Interviewer: The target is a DNA alkylation repair enzyme from Lactobacillaceae, possibly just one domain.

Target sequence: MRATDKWVRRVGIMLQLGWKERTDSQYLQTAILANQGDEDFFIQKAIGWALRDYSKVNPEWVRTFVANHALSALAQREGCKYL

Starting antibody Fv, with heavy (HC) and light (LC) chains each numbered sequentially: VH: EVQLQESGPSLVKPSQTLSLTCSVTGDSITSGFWSWIRKFPGNKLEYMGYINFDGSTYYHPSLKSRISITRDTSKNQHYLQLSSVTTEDTATYYCANLARFYWGEGTLVTVSA VL: DIVLTQSPATLSVTPGDSVSLSCRASQSVSDFLHWYQQKSHESPRLLIKYAKTLASGIPSRFSGSGSGTDFTLSINSVETEDFGMYFCQQAHSQPTTFGGGTKLEIK

Computed backbone of the complex, before any changes:
């Protein structure tokens, strides 16, 4: 049916990987929160990866985000790996 | 259903350590972030800190010298200790998971000689 | 710390009135602003999350608006059970902070 919808959402979450200080945190939070309740493993892994990558340049933003917003256990652990 | 319940002494003398327990049912404290918040007379709320799913802590800078948050995962409990209390620490203390909007019922602790 | 200033401090109304409560942040908190109701001897009850999303089980007479620094909680046709304190909370910056509250009382 619409497998591409999941894949498109995953790409949107990961769009800014490697952007470092150029990351638009407003875009990132919107992408993550739009998929917050998704039970799909790859969506949750993408959330974790995007948070982990951004934490390398803005750890305080990521700490605040994960402390104040509901995330899956997978996304939390992956996002907080270097914190 | 997730429930949080605070417990501990309601009266503490100045210079002593305030100690509270948060008992969590319906969710594991090894998932998410578990916080303490207090409400002073006059309705001012102050965030105190958290312990997260892996045992790491954050403490509000104004309390950092006096606060400790710990846990016992086998009991699914986390604990607040606040040392060297004064009458200005009189407040209703809540445990919470703010990301999921879970709050305990709150417990009033009075610091008085 | 981000300061949240709520106004008015007290709001006296007759049941059936429509009212608006203000929360102003000292710097942008984006949409990470939550509204709670707290009645005497109860824990805070979530009303609105992320500035404008109605929480589960909350009557539709409650609504939220705003973004950035200026936020409004609106109650259309206040009912007697709406009496109590209302707080805003920002979840944008560490530490999270709360407003001083607005007391809604029945005239």
């Amino acid at each position: 049916m619409r497998a591409t919808d999941k894949w498109v959402r995953r790409v949107g979450i990961m769009l800014q990987l490697g952007w470092k200080e150029r990351t638009d945190s407003q875009y990132l939070q919107t992408a993550i929160l739009a998929n917050q309740g998704d039970e799909d493993f790859f969506i949750q892994k993408a959330i974790g990866w995007a948070l982990r990558d951004y934490s390398k340049v803005n750890p305080e933003w990521v700490r605040t985000f994960v402390a104040n917003h509901a995330l899956s256990a997978l996304a939390q652990r992956e996002g907080c790996k270097y914190l | 259903e997730v429930q949080l319940q605070e417990s501990g002494p309601s009266l503490v003398k100045p210079s002593q350590t305030l100690s509270l327990t948060c008992s969590v049912t319906g969710d594991s404290i090894t998932s998410g972030f578990w916080s303490w918040i207090r409400k002073f007379p006059g309705n001012k709320l102050e965030y105190m800190g958290y312990i997260n799913f892996d045992g790491s802590t954050y403490y509000h800078p104004s309390l950092k010298s006096r606060i400790s948050i710990t846990r016992d995962t086998s009991k699914n409990q986390h604990y607040l200790q606040l040392s060297s209390v004064t009458t200005e620490d009189t407040a209703t203390y809540y445990c919470a998971n703010l990301a999921r909007f879970y709050w305990g019922e709150g417990t009033l602790v009075t610091v008085s000689a | 710390d981000i300061v949240l200033t709520q106004s008015p401090a007290t709001l006296s109304v007759t049941p059936g009135d429509s009212v608006s409560l203000s929360c102003r942040a000292s710097q942008s908190v984006s949409d990470f602003l939550h509204w709670y109701q707290q009645k005497s001897h109860e824990s805070p009850r979530l009303l609105i999350k992320y500035a404008k999303t109605l929480a589960s089980g909350i009557p539709s007479r409650f609504s939220g608006s705003g973004s950035g620094t200026d936020f409004t909680l609106s109650i259309n046709s206040v009912e007697t059970e709406d009496f109590g304190m209302y707080f805003c909370q920002q979840a944008h910056s560490q530490p999270t902070t709360f407003g001083g509250g607005t007391k809604l009382e029945i005239k």

Designer: All structures and effects here come from computer prediction, not measurement.

Interviewer: What does LC histidine 92 to asparagine do, in CDR-L3?

Designer: It is predicted to be harmless. Either side chain only grazes the target's Thr64, so there seems little to gain or lose. His92 stays.

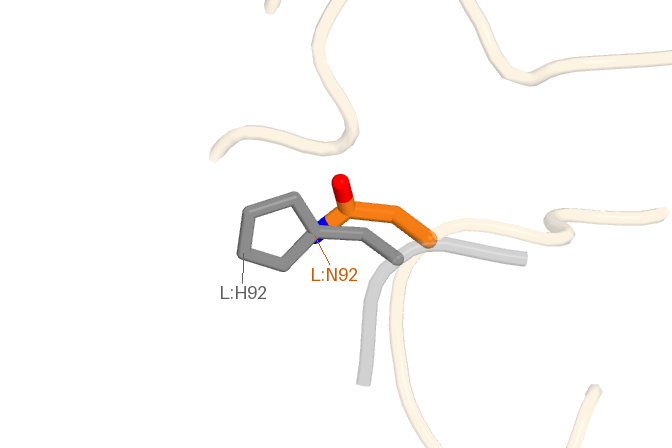
LC histidine 92 to asparagine, with the old side chain gray and the new one orange; target residues, blue in close-ups, are too distant to appear. Dashes in these pictures mark polar contacts in a single prediction; the text counts only contacts that most of the models share.

Interviewer: And HC tyrosine 50 to phenylalanine, in CDR-H2?

Designer: That candidate ranks lower. Tyr50 rests against the target's Ala67, whereas with phenylalanine the model cannot settle on a binding position. Only a hydroxyl is removed, and the contacts don't reveal why it matters.

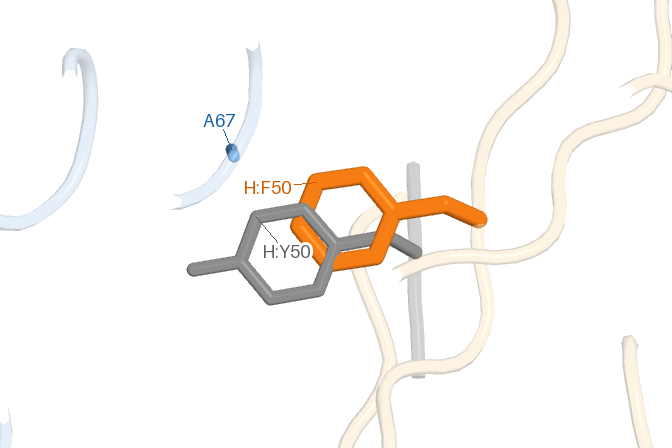
HC tyrosine 50 to phenylalanine, beside target Ala67.

Interviewer: How about HC alanine 99 to phenylalanine, in CDR-H3?

Designer: It is predicted to destabilize the complex severely. Ala99 nestles against the target's Asn68 and His69, where a helix gives way to a loop. Phenylalanine yields no reliable pose, probably because its ring is too bulky.

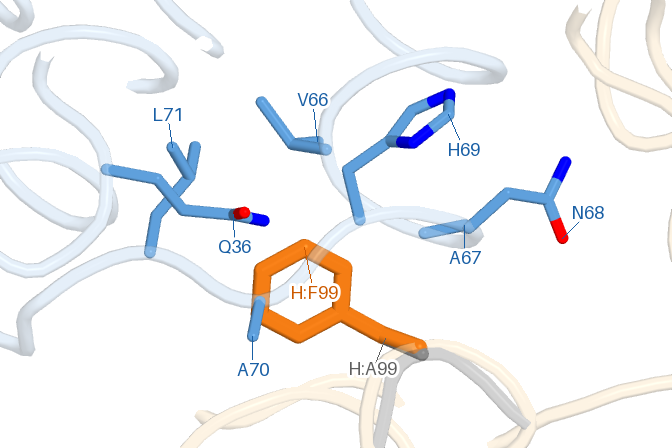
HC alanine 99 to phenylalanine, laid onto the earlier pose, with target Gln36 and Val66 through Leu71.

Interviewer: What about HC aspartate 54 to glycine, in CDR-H2?

Designer: This is predicted to be helpful, and it becomes the current lead. Neither residue keeps steady contact with the target. Elsewhere, HC Arg100 now meets the target's Ala70, while LC Tyr50 loses its packing with Leu33. Removing a charge or freeing the backbone might help indirectly, but the contacts leave the cause open.

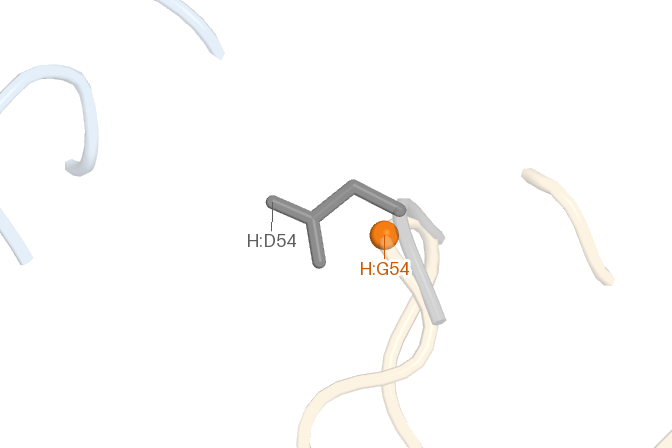
HC aspartate 54 to glycine, with no target residue near enough to draw.

Interviewer: And LC alanine 91 to asparagine, in CDR-L3?

Designer: It is predicted to bind far worse. In the current lead, Ala91 lies against the target's Asn68 and hydrogen-bonds to it through the backbone. With asparagine, no dependable pose emerges. A larger, polar side chain may crowd that close approach.

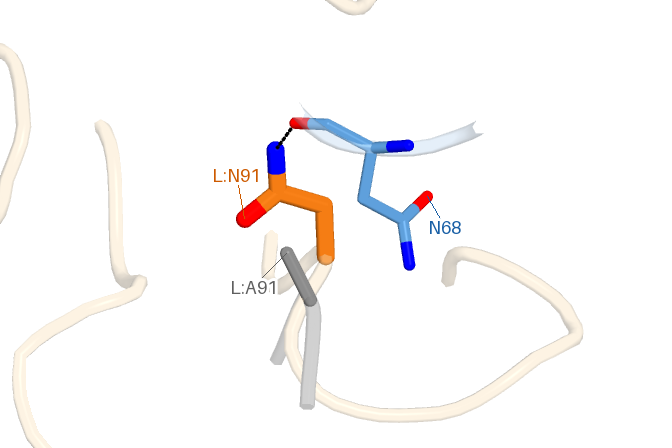
LC alanine 91 to asparagine, beside target Asn68.

Interviewer: How does HC phenylalanine 33 to tyrosine fare, in CDR-H1?

Designer: It ranks higher and joins Gly54 in the current lead. Both rings cover Val66 and Ala67 on a target helix, a nonpolar patch suited to an aromatic face. The added hydroxyl makes no evident hydrogen bond, so the gain is unexplained.

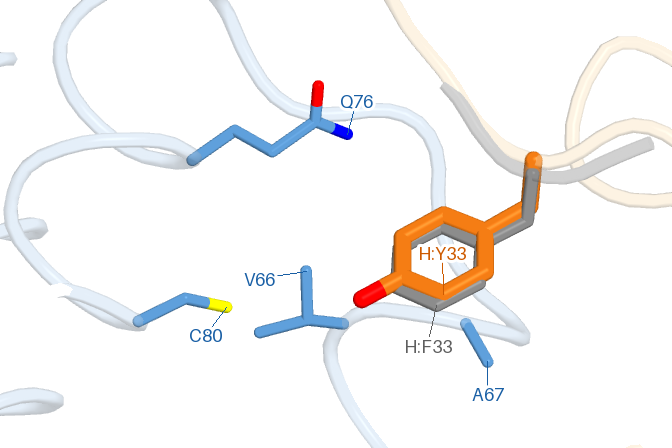
HC phenylalanine 33 to tyrosine, with target Val66, Ala67, Gln76 and Cys80.

Interviewer: What happens with LC glutamine 94 to serine, in CDR-L3?

Designer: The ranking is about the same. Glutamine brushes the target's Thr64 and Ala67. Serine hydrogen-bonds to Thr64, but HC Tyr50 loses its packing on Ala67. Those changes may cancel out, and Gln94 is kept.

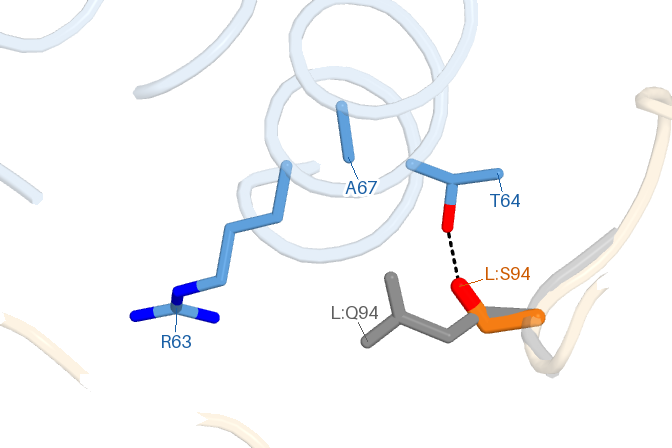
LC glutamine 94 to serine, with target Arg63, Thr64 and Ala67.

Interviewer: And HC phenylalanine 53 to glycine, in CDR-H2?

Designer: That swap is expected to hurt. The ring lies across Gln76, Arg77 and Cys80 on another target helix, and glycine makes no lasting contact. Even polar residues like glutamine and arginine have carbon stretches that a ring can bury, which is probably what is lost.

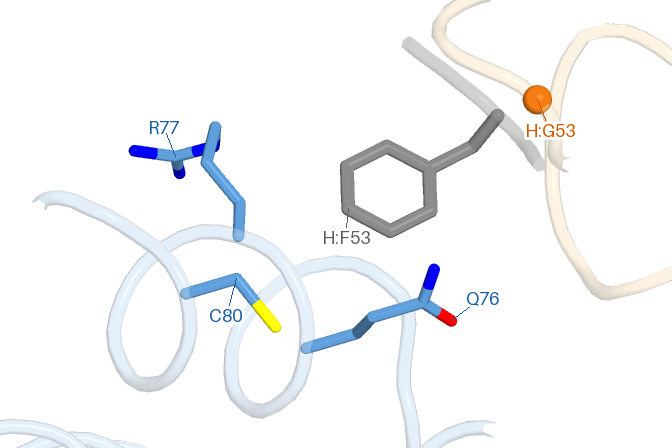
HC phenylalanine 53 to glycine, with target Gln76, Arg77 and Cys80.

Interviewer: What about HC tyrosine 33 to alanine?

Designer: It is predicted to be harmful. Alanine still reaches the target's Ala67 but gives up Val66. HC Phe53 picks up Val66, apparently without making up for the missing ring.

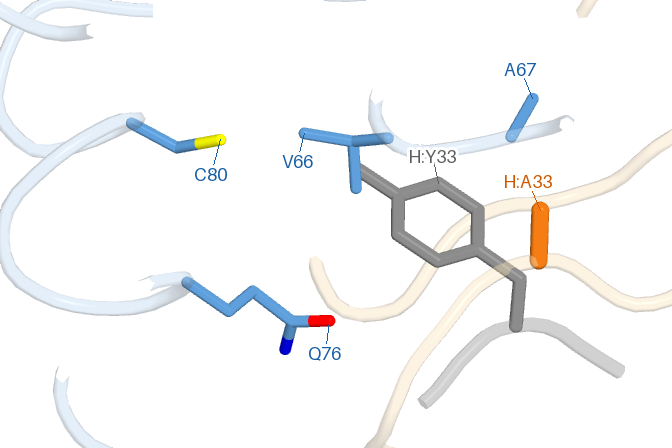
HC tyrosine 33 to alanine, with target Val66, Ala67, Gln76 and Cys80.

Interviewer: And HC tyrosine 33 to leucine?

Designer: That ranks far lower. Tyrosine's hold on the target's Val66 and Ala67 gives way to an uncertain pose. Since even alanine keeps a pose, lost bulk cannot be the whole story. Leucine's branched shape may fit badly where a flat ring sits well.

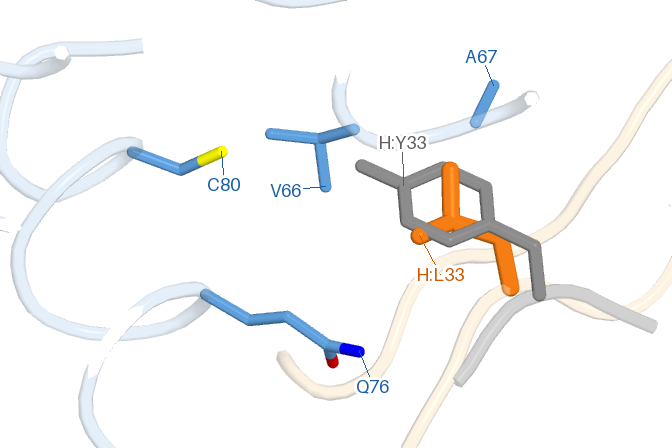
HC tyrosine 33 to leucine, with target Val66, Ala67, Gln76 and Cys80.

Interviewer: What does HC serine 31 to lysine do, in CDR-H1?

Designer: Its predicted effect is neutral. Serine skims the target's Ala73 and Gln76, while lysine leans on Ala73. Packing a flexible chain against so small a residue probably adds little, and Ser31 remains.

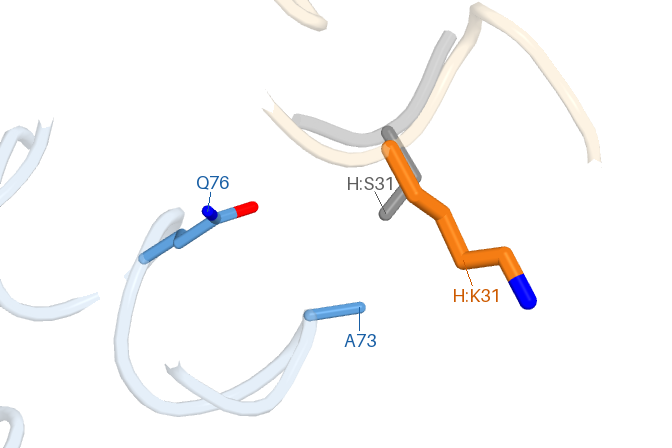
HC serine 31 to lysine, with target Ala73 and Gln76.

Interviewer: And LC threonine 96 to leucine, in CDR-L3?

Designer: It ranks about level with the current lead. Threonine has no consistent target contact, and leucine just reaches the target's Asn68, which also gains a hydrogen bond from LC Gln94. That bond may merely replace one to water. The swap is not carried forward.

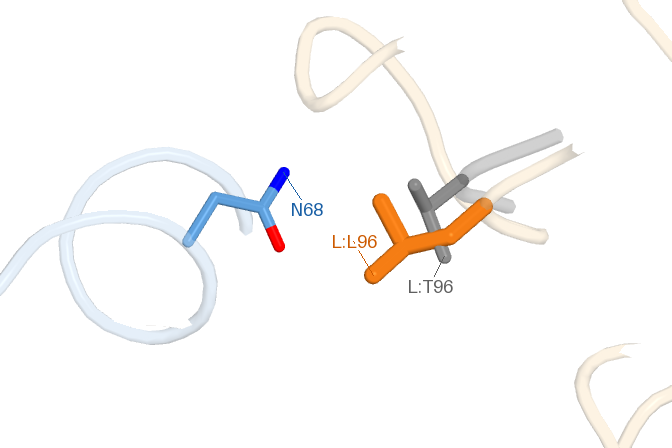
LC threonine 96 to leucine, beside target Asn68.

Interviewer: How about HC alanine 99 to proline?

Designer: It is predicted to stabilize the complex, and the current lead takes it on. Proline keeps alanine's contacts with the target's Asn68 and His69 and extends to Ala70. Its compact ring plausibly fills a space too tight for phenylalanine, and may also stiffen CDR-H3.

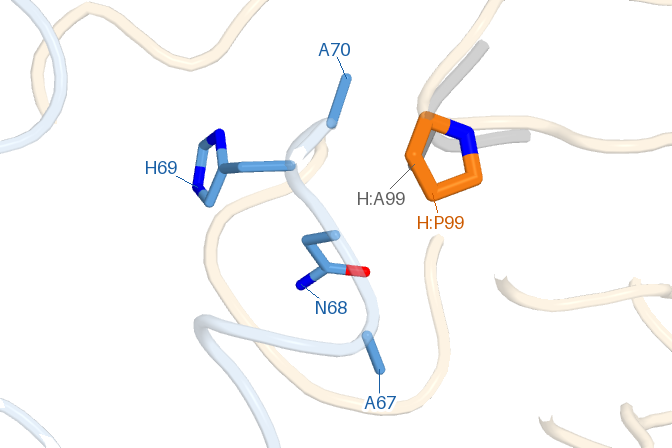
HC alanine 99 to proline, with target Ala67, Asn68, His69 and Ala70.

Interviewer: With Pro99 in place, what about HC tyrosine 33 to phenylalanine?

Designer: It is predicted to bind worse, so Tyr33 stays. Both rings again sit on the target's Val66 and Ala67. The hydroxyl is thus favored with either alanine or proline at HC 99, though the contacts still don't say why.

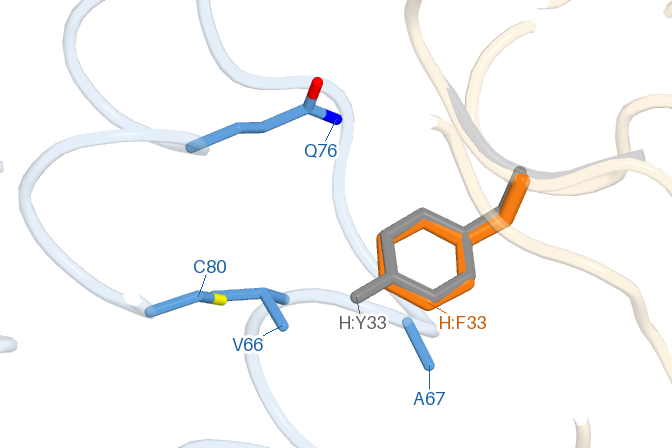
HC tyrosine 33 to phenylalanine, with target Val66, Ala67, Gln76 and Cys80.

Interviewer: And LC serine 93 to leucine, in CDR-L3?

Designer: No real change is expected. Both residues make only glancing contact with the target's Thr64 and Asn68, so the larger side chain seems to find nothing to grip. Ser93 is retained.

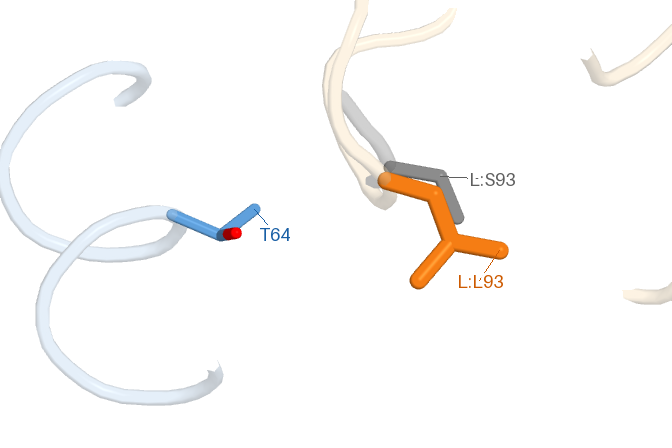
LC serine 93 to leucine, beside target Thr64.

Interviewer: Which design comes out best overall?

Designer: The one combining three HC swaps: aspartate 54 to glycine, phenylalanine 33 to tyrosine and alanine 99 to proline. It ranks far higher than the start, with moderate confidence in its predicted interface.

Its sequence is: VH: EVQLQESGPSLVKPSQTLSLTCSVTGDSITSGYWSWIRKFPGNKLEYMGYINFGGSTYYHPSLKSRISITRDTSKNQHYLQLSSVTTEDTATYYCANLPRFYWGEGTLVTVSA VL: DIVLTQSPATLSVTPGDSVSLSCRASQSVSDFLHWYQQKSHESPRLLIKYAKTLASGIPSRFSGSGSGTDFTLSINSVETEDFGMYFCQQAHSQPTTFGGGTKLEIK

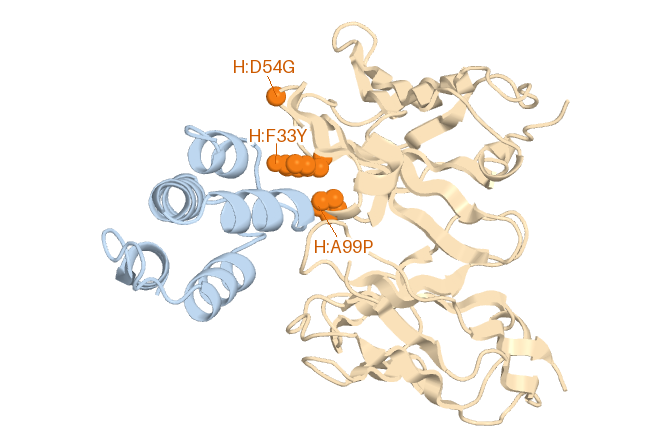
The final complex, target pale blue and binder pale orange, with side chains that differ from the start as orange spheres.

Interviewer: What does this target want from a binder?

Designer: The predictions favor aromatic rings against its helices: tyrosines at HC 33 and HC 50 over Val66 and Ala67, and phenylalanine at HC 53 over Gln76 and Cys80. Around the target's Asn68 to Ala70 they favor compact residues, proline at HC 99 and alanine at LC 91. Glycine is preferred to aspartate at HC 54.

Other modelled contacts go untested by swaps. HC Gly32 hydrogen-bonds through its backbone to the target's Gln76, and HC Arg100 meets Ala70. LC Phe32 and LC Tyr50 cover the target's Leu33 and His69, with the tyrosine hydrogen-bonding to Gln36 and His69.

The swaps tried at HC 31 and at LC 92, 93, 94 and 96 make little difference. The predictions argue against losing the rings at HC 33 and 53, dropping the hydroxyls at HC 33 and 50, or putting a bulky ring at HC 99 or a larger polar residue at LC 91.